Researcher: The surface our nanobody covers is a helical stretch and its neighbouring loops on a DUF234 domain-containing protein from unclassified Syntrophus. Residues are numbered sequentially along each chain, with no antibody scheme.

The target is: MWIAETFDQFVAAAYEEVCREKCFSLMKEGRMAFTAIGRWWDRNEEADIVALDEEGGTAWFGECKWSRNKVGIDVYEDLVRKAGLVTWRAGVRRDRFILFSRSGFTEAMTARALQDGVLLK

The starting binder is: QVQLQESGGGLVQAGGSLRLSCAGSGRISDLAVVAWFRQAPGKEREFVSSIFFEEDIQVYRDSVKGRFTIARDNAANAVYLQMNSLKPEDTAVYYCAAIAAEDDSKYWGQGTQVTVSS

Folding the sequences together gives this model.
């Protein structure tokens, strides 16, 4: 018998791969550039997507939310905090952010994304 | 509620192929995700493959990449798992599962046995 919580865990993990494929599509469109992409973790911290543009000196940070809830500013601000923990070219790189949501984004997050140049997908 | 039913399992020699089908009483176009899992005797069940319908993106467990293909067929109202180059370690009961797009209701099949002889 399959446990519903475990199914949700596998789907959420699979959704991260879907989001990485979307990042490759964005690169084909010229909206992202990167030479490496993957999941990042350090002790008790994780970010779903870290994509590094080694030639351009940009690090992209992303979160992938497969939920019926709209993604709000709290998710973005937590991702910004986590980006500060990533050591790759710290202090000299540019940081960019992307959020993926199954169910969309709050009005506040949409307004914040226009202000900060965050990609919402 | 939608019920899912697997078919296409059986006994096959190593190197052979099988195609599993997952069909339901409802329309598969109303689903957000269909996934295949498998469980061998004495082992934990494990993820095999999934297809995300809106994104039209397939995800595979590393050990089956290049050998298995998941696809939907809306006309037949089914999702298939094409399994090629089968190995004895692929022997398991295969389950399809789905998540409804509208309300995240979850549906499971009863399973179909795949046995790969060496």
């Amino acid at each position: 018998m399959w446990i519903a919580e475990t199914f949700d865990q596998f789907v959420a993990a699979a959704y991260e791969e879907v989001c990485r494929e979307k990042c490759f599509s964005l690169m084909k469109e010229g909206r992202m550039a990167f030479t490496a992409i993957g999941r990042w973790w350090d002790r008790n911290e994780e970010a779903d997507i870290v994509a590094l543009d080694e030639e351009g000196g940009t690090a992209w940070f992303g979160e992938c939310k497969w939920s019926r809830n709209k993604v709000g500013i709290d998710v973005y601000e937590d991702l910004v905090r986590k980006a500060g923990l990533v050591t790759w070219r710290a202090g000299v790189r540019r940081d960019r952010f992307i959020l993926f949501s199954r169910s969309g984004f709050t009005e506040a997050m949409t307004a914040r994304a226009l202000q900060d140049g965050v990609l919402l997908k | 509620q939608v019920q899912l039913q697997e078919s296409g399992g059986g006994l096959v020699q190593a190197g052979g192929s099988l195609r599993l089908s997952c069909a339901g009483s409802g329309r598969i176009s109303d689903l957000a995700v269909v996934a295949w899992f498998r469980q061998a005797p004495g082992k934990e069940r494990e993820f095999v493959s999934s297809i995300f319908f809106e994104e039209d993106i397939q995800v595979y467990r590393d050990s089956v990449k290049g050998r298995f293909t998941i696809a939907r067929d809306n006309a037949a109202n089914a999702v298939y798992l094409q399994m090629n180059s089968l190995k004895p370690e692929d022997t398991a009961v295969y389950y399809c599962a789905a998540i409804a797009a509208e309300d995240d209701s979850k549906y499971w099949g009863q399973g179909t046995q795949v046995t790969v002889s060496s």

How do they meet?

Modeller: All structures and outcomes here are computed predictions, and real binding may differ. The target's helical face presents F7, F10, V11, A14, Y15 and V18, with W66, R68 and R102 in nearby loops. The binder's framework and CDR2 cover the helical face, CDR1 meets W66, and CDR3 reaches from F7 to the arginines. The starting binder is our first reference.

Researcher: Round 1 makes F52L and A97S. The binder's F52, in CDR2, lies against the target's V11, A14, Y15, V18 and W66, and its A97, in CDR3, against F7. How does that fare?

Modeller: It ranks far lower, and the binder cannot be placed reliably. Leucine may fill less of that broad hydrophobic patch, while serine puts a hydroxyl beside an aromatic ring.

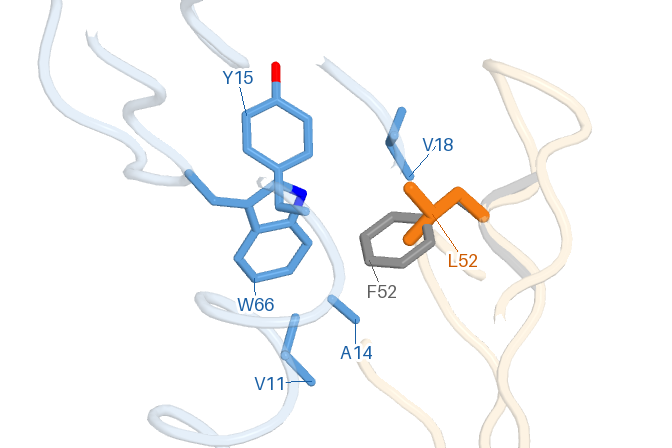
F52L with target V11, A14, Y15, V18 and W66, showing the old side chain in gray, the new one in orange and target residues in blue. Dashes in these pictures mark polar contacts in a single prediction; the discussion ignores those that don't recur across predictions.

Researcher: Round 2 tries A32K and A97M. The CDR1 alanine rests on the target's W66, the other on F7.

Modeller: The pair is predicted to be strongly deleterious, and the pose is uncertain. Both side chains grow much longer, so crowding is plausible at either site.

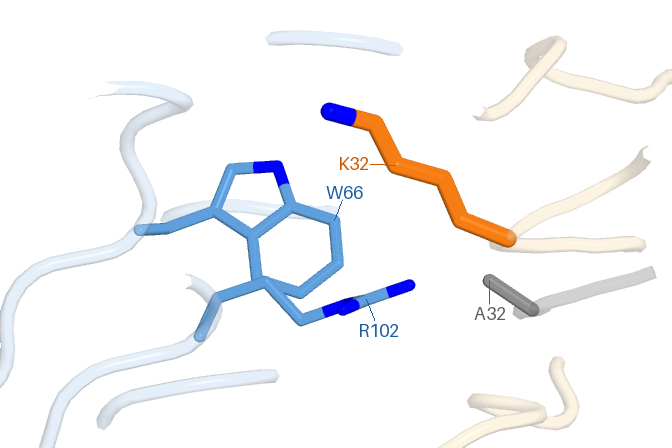
A32K with target W66 and R102.

Researcher: What about E55P with I99S in round 3? E55 in CDR2 touches the target's V18 and K22, and I99 in CDR3 touches F7, V11 and W66.

Modeller: That is inferior by the score. P55 makes no consistent contact, and S99 keeps only F7, so lost packing may contribute. The binder's V33 gains contact with F7, the backbone hydrogen bond to the target's R102 moves from A101 to A100, and the binder's D104 comes near the target's like-charged D8.

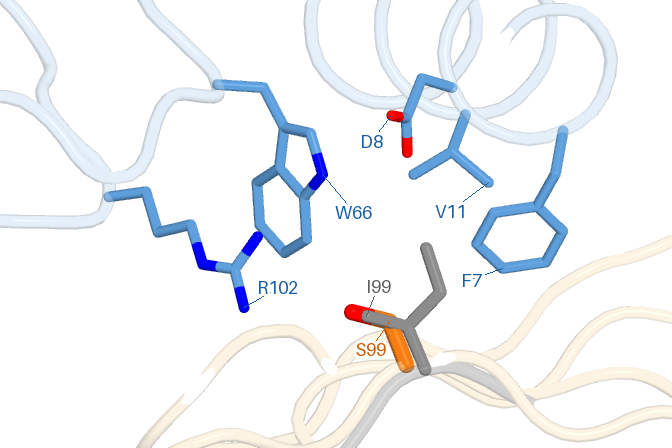
I99S with target F7, D8, V11, W66 and R102.

Researcher: Round 4 combines F52P and I99F, changing both binder residues that touch the target's V11 and W66.

Modeller: It is predicted to impair binding greatly, and no dependable pose emerges. Proline removes a ring and constrains the backbone, while phenylalanine may be too bulky at 99.

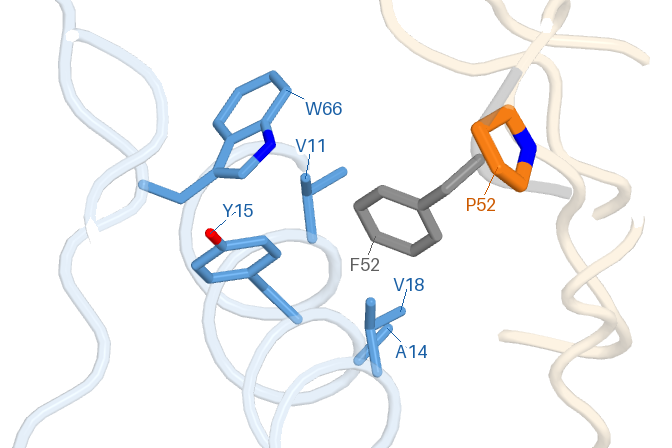
F52P, laid onto the reference pose, with target V11, A14, Y15, V18 and W66.

Researcher: Round 5 has A32V and D104E. A32 meets the target's W66, while D104 in CDR3 lies against R68 and forms a salt bridge with R102.

Modeller: Mild as the changes look, the variant ranks far lower, with its placement unresolved. Valine's branching could crowd W66, or glutamate's extra length could misplace the charge.

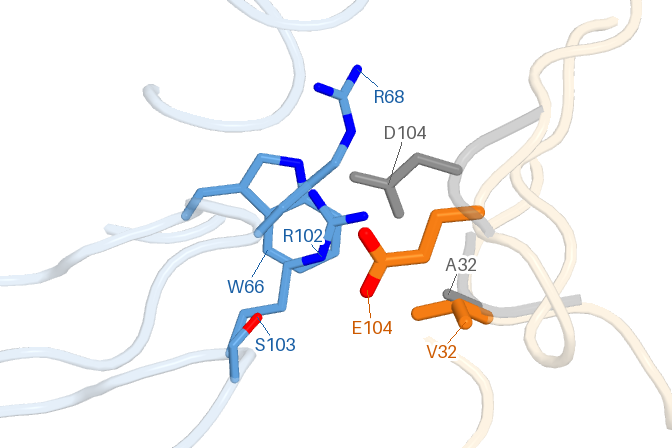
D104E and A32V with target W66, R68, R102 and S103.

Researcher: And A35V with F52Y in round 6? A35 in CDR1 only grazes the target's F7, and F52 covers the patch around Y15.

Modeller: It is inferior by the score, again without a trustworthy pose. Tyrosine keeps the ring, but its hydroxyl may suit that patch poorly. The larger valine could equally be responsible.

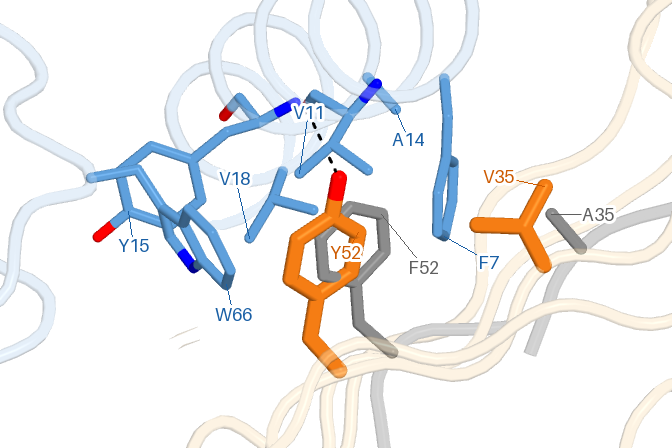
F52Y and A35V with target F7, V11, A14, Y15, V18 and W66.

Researcher: Round 7 brings I57Y and I99W. I57 in CDR2 touches the target's V18, and I99 touches F7, V11 and W66.

Modeller: The prediction is strongly deleterious, with no clear binding position. As with phenylalanine, a large ring may not fit at 99, though tyrosine adds bulk at 57 too.

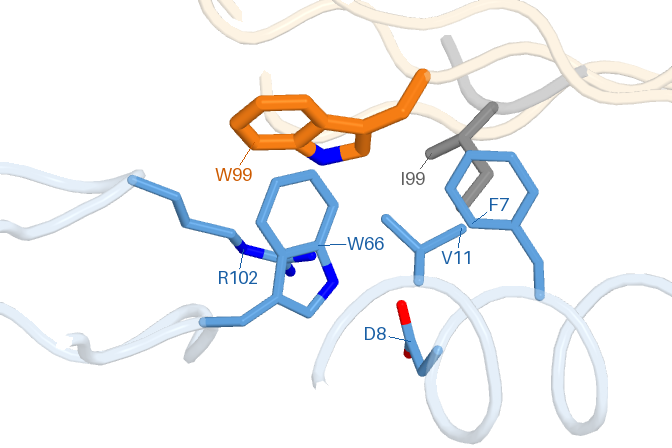
I99W with target F7, D8, V11, W66 and R102.

Researcher: Round 8 pairs F52L with A97I, where the old residues meet the target's V11 and Y15 patch and F7, respectively.

Modeller: It ranks far below the reference, and the pose is unreliable. Isoleucine is nonpolar, so serine's hydroxyl cannot explain both F52L results. The missing ring is a shared suspect.

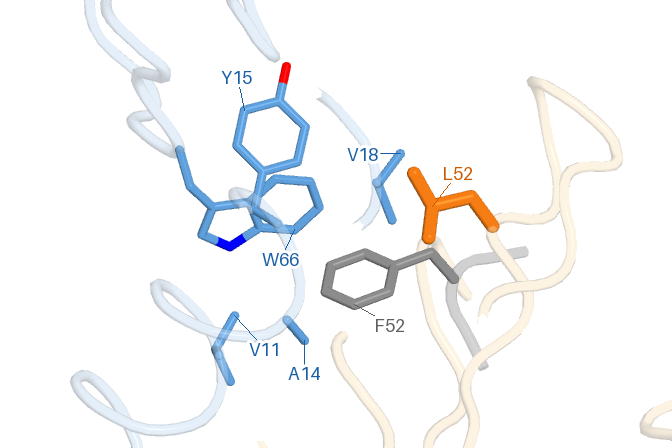
F52L with target V11, A14, Y15, V18 and W66.

Researcher: Round 9 uses F52M and A100P. F52 spans the target's helix and W66, while A100 in CDR3 just brushes R102.

Modeller: This is far inferior by the score, and the binder finds no convincing position. Flexible methionine may substitute poorly for a flat ring, and proline may distort CDR3.

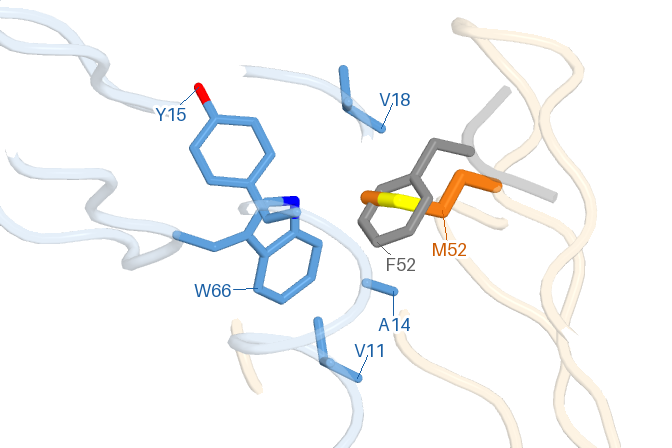
F52M with target V11, A14, Y15, V18 and W66.

Researcher: Round 10 makes I99D and D104W. I99 contacts the target's F7, V11 and W66, while D104 touches R68 and pairs with R102.

Modeller: The pair is predicted to improve binding and becomes the reference. D99 keeps F7 contact and takes over the salt bridge to the target's R102, despite lying near D8. W104 spreads across the target's W66, S67, R68 and R102, and the binder's A100 gains a backbone hydrogen bond to R102. The changes may cooperate, with one supplying the charge and the other a broad ring of the kind that packs well against arginine.

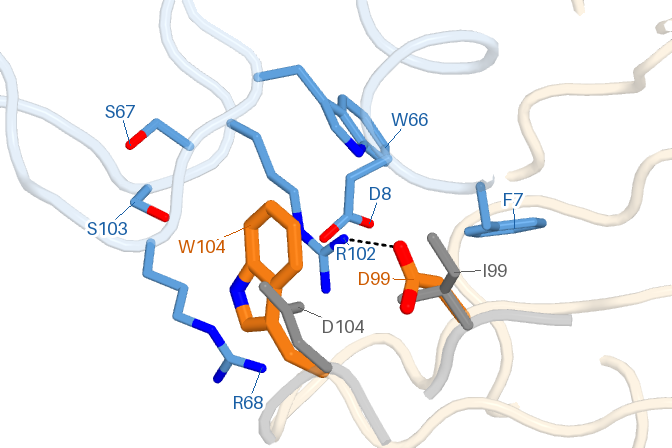
D104W and I99D with target F7, D8, W66, S67, R68, R102 and S103.

Researcher: From that reference, round 11 tries F52V and W104F. F52 covers the target's hydrophobic patch, and W104 lies on W66, S67, R68 and R102.

Modeller: It ranks far lower, with no reliable pose. Both side chains shrink and probably cover less surface, but phenylalanine at 104 cannot be judged separately.

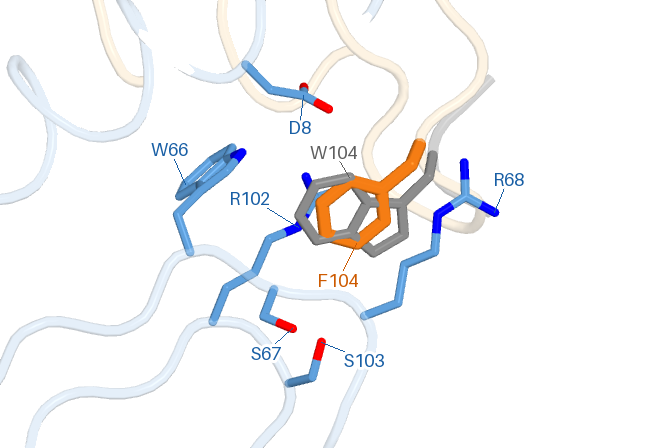
W104F with target D8, W66, S67, R68, R102 and S103.

Researcher: Round 12 has A100G and W104D. A100 hydrogen-bonds to the target's R102 through its backbone, and W104 covers the loops there.

Modeller: That is predicted to be deleterious. G100 keeps the bond, but D104 touches only the target's R68. The binder's D99 gains a hydrogen bond to W66, while A101 loses its own to R102. Reduced loop coverage is a likely cost.

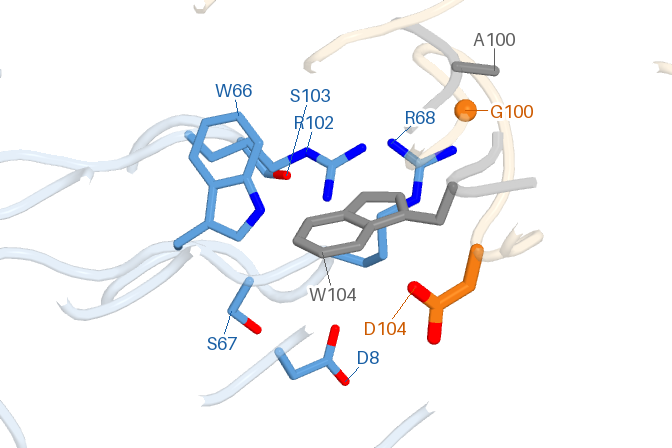
W104D and A100G with target D8, W66, S67, R68, R102 and S103.

Researcher: Round 13 pairs W104D with A100D, altering the same loop contact and backbone bond to the target's R102.

Modeller: It too ranks lower. D100 retains the bond, D104 reaches only the target's R68, and A101 again loses its bond. The similar pattern with different residues at 100 points toward the loss of tryptophan, without isolating it.

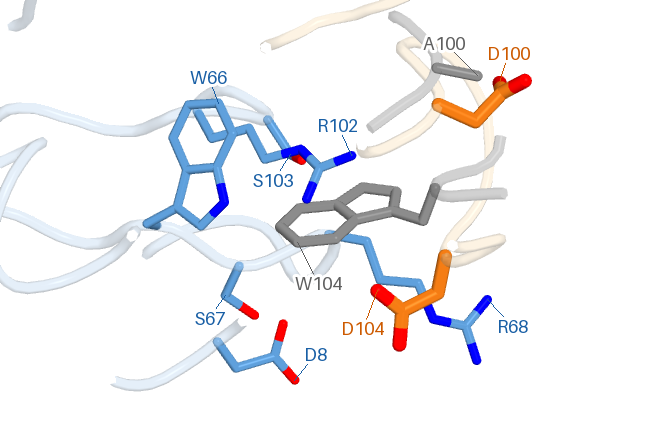
W104D and A100D with target D8, W66, S67, R68, R102 and S103.

Researcher: What of F52L and A97V in round 14? F52 still sits on the target's patch around Y15, and A97 on F7.

Modeller: They are predicted to impair binding severely, leaving the pose in doubt. Leucine may again cover too little, but every F52L variant also enlarges position 97, so crowding there remains possible.

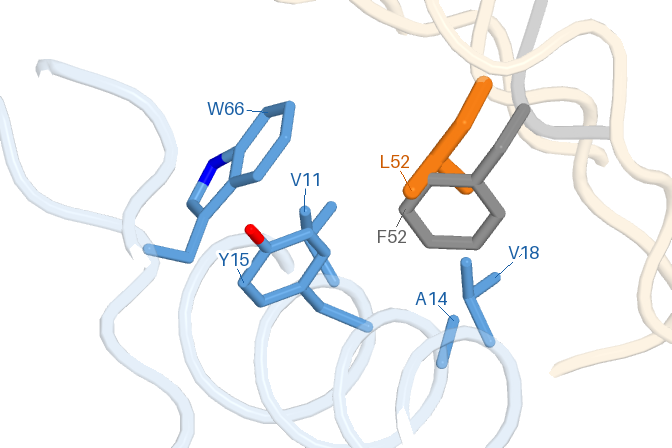
F52L with target V11, A14, Y15, V18 and W66.

Researcher: Round 15 combines W104D and K106E. W104 covers the target's loops, while K106 in CDR3 touches F7 and forms a salt bridge with D8.

Modeller: The variant is far inferior by the score. D104 has no stable contact, and A101 loses its bond to the target's R102. E106 touches the target's A4 and F7 but puts a negative charge near D8. That repulsion probably compounds the loss of tryptophan.

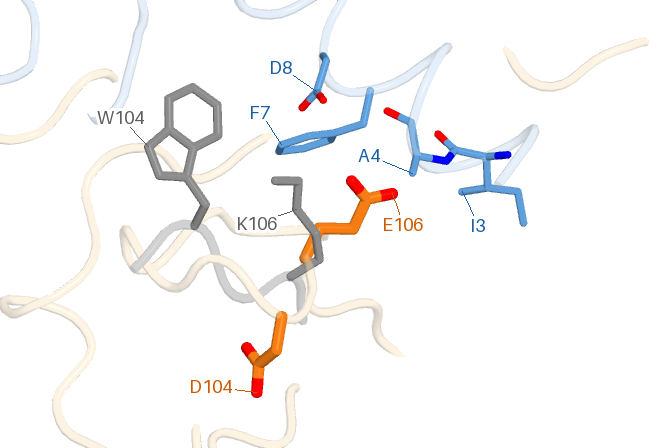
W104D and K106E, with the old binder laid onto the new pose, and target I3, A4, F7 and D8.

Researcher: Round 16 makes A98P and A101E in CDR3. A98 lightly touches the target's F7, and A101 bonds to R102 through its backbone.

Modeller: It ranks far lower, and the placement is uncertain. Glutamate might seem suited to nearby arginines, but proline could reshape the loop, so their effects cannot be separated.

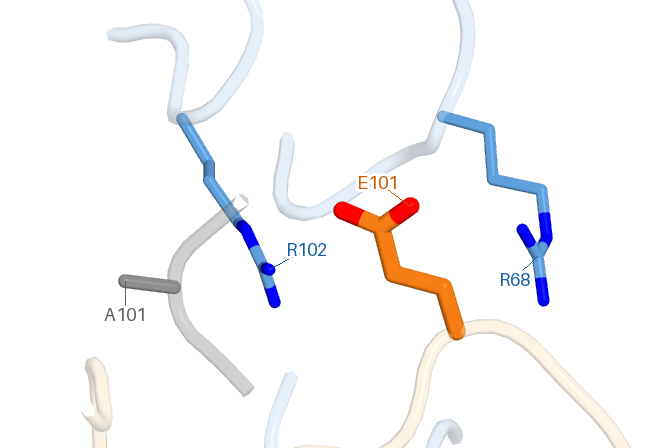
A101E, laid onto the reference pose, with target R68 and R102.

Researcher: Round 17 tries I57A and A101F. I57 now touches the target's V18 and E21, and A101 has its backbone bond to R102.

Modeller: The pair is predicted to be beneficial, and both changes enter the reference. A57 keeps the target's V18 but no longer touches E21, while F101 preserves the backbone bond. These contacts do not explain the gain or show which change supplies it.

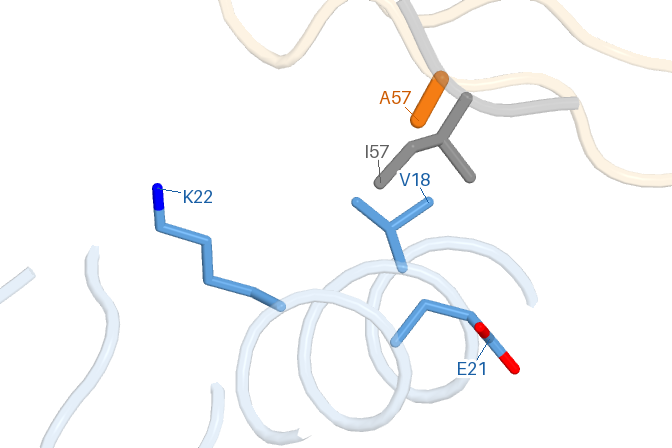
I57A with target V18, E21 and K22.

Researcher: Round 18 has A32P and K106R. A32 rests on the target's W66. K106 touches F7 and pairs with D8, near the like-charged R68.

Modeller: It ranks far lower, so the reference stands. P32 and R106 keep the same partners, and the binder's F101 even gains packing against the target's R102. The contacts leave the drop unexplained, though proline might strain CDR1.

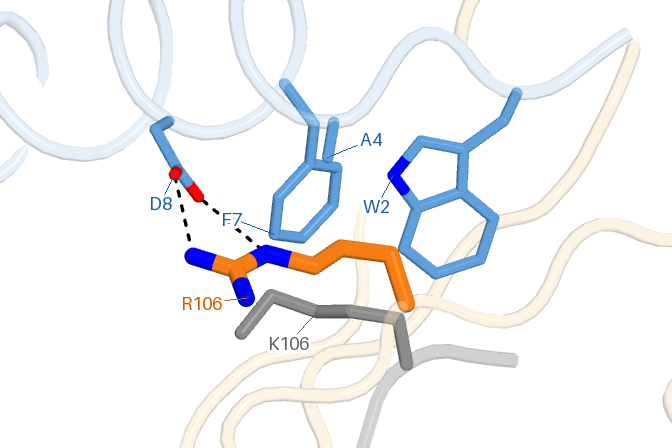
K106R with target W2, A4, F7 and D8.

Researcher: Which design is best overall?

Modeller: The round 17 design, carrying I57A, I99D, A101F and D104W. It ranks far above the start, with moderate confidence in its predicted interface.

Its sequence is: QVQLQESGGGLVQAGGSLRLSCAGSGRISDLAVVAWFRQAPGKEREFVSSIFFEEDAQVYRDSVKGRFTIARDNAANAVYLQMNSLKPEDTAVYYCAADAFEDWSKYWGQGTQVTVSS

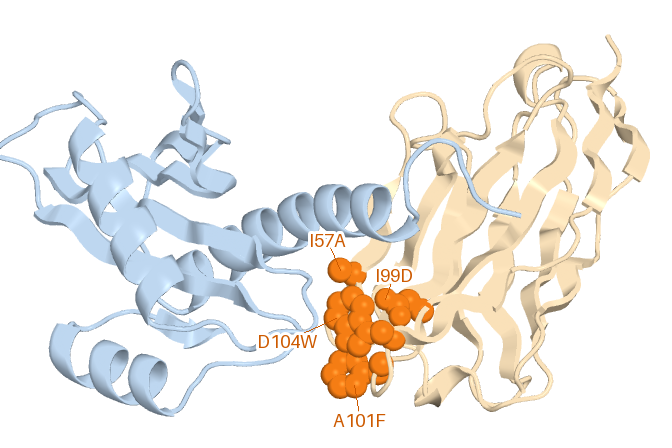
The whole final complex, with the target pale blue, the binder pale orange and side chains that differ from the start as orange spheres.

Researcher: What does this target want from a binder?

Modeller: The predictions favor hydrophobic cover over its helical face. The binder's F52 spans the target's V11, A14, Y15, V18 and W66, and every variant replacing it ranks lower. The binder's V33, F37, F47 and W108 add packing around the target's F7 and F10, with small alanines at binder positions 32, 57 and 97.

At the target's loops, they favor a broad tryptophan at binder position 104, an aspartate at 99 to pair with R102, and backbone hydrogen bonds to that arginine from 100 and 101, the latter a phenylalanine in the best design. Lysine at 106 complements the target's D8.

They argue against replacing F52 or W104, enlarging 32 or 97, putting large rings at 99, placing an acid at 106, or introducing prolines into these binding loops. Because changes always come in pairs, each of these preferences is an inference.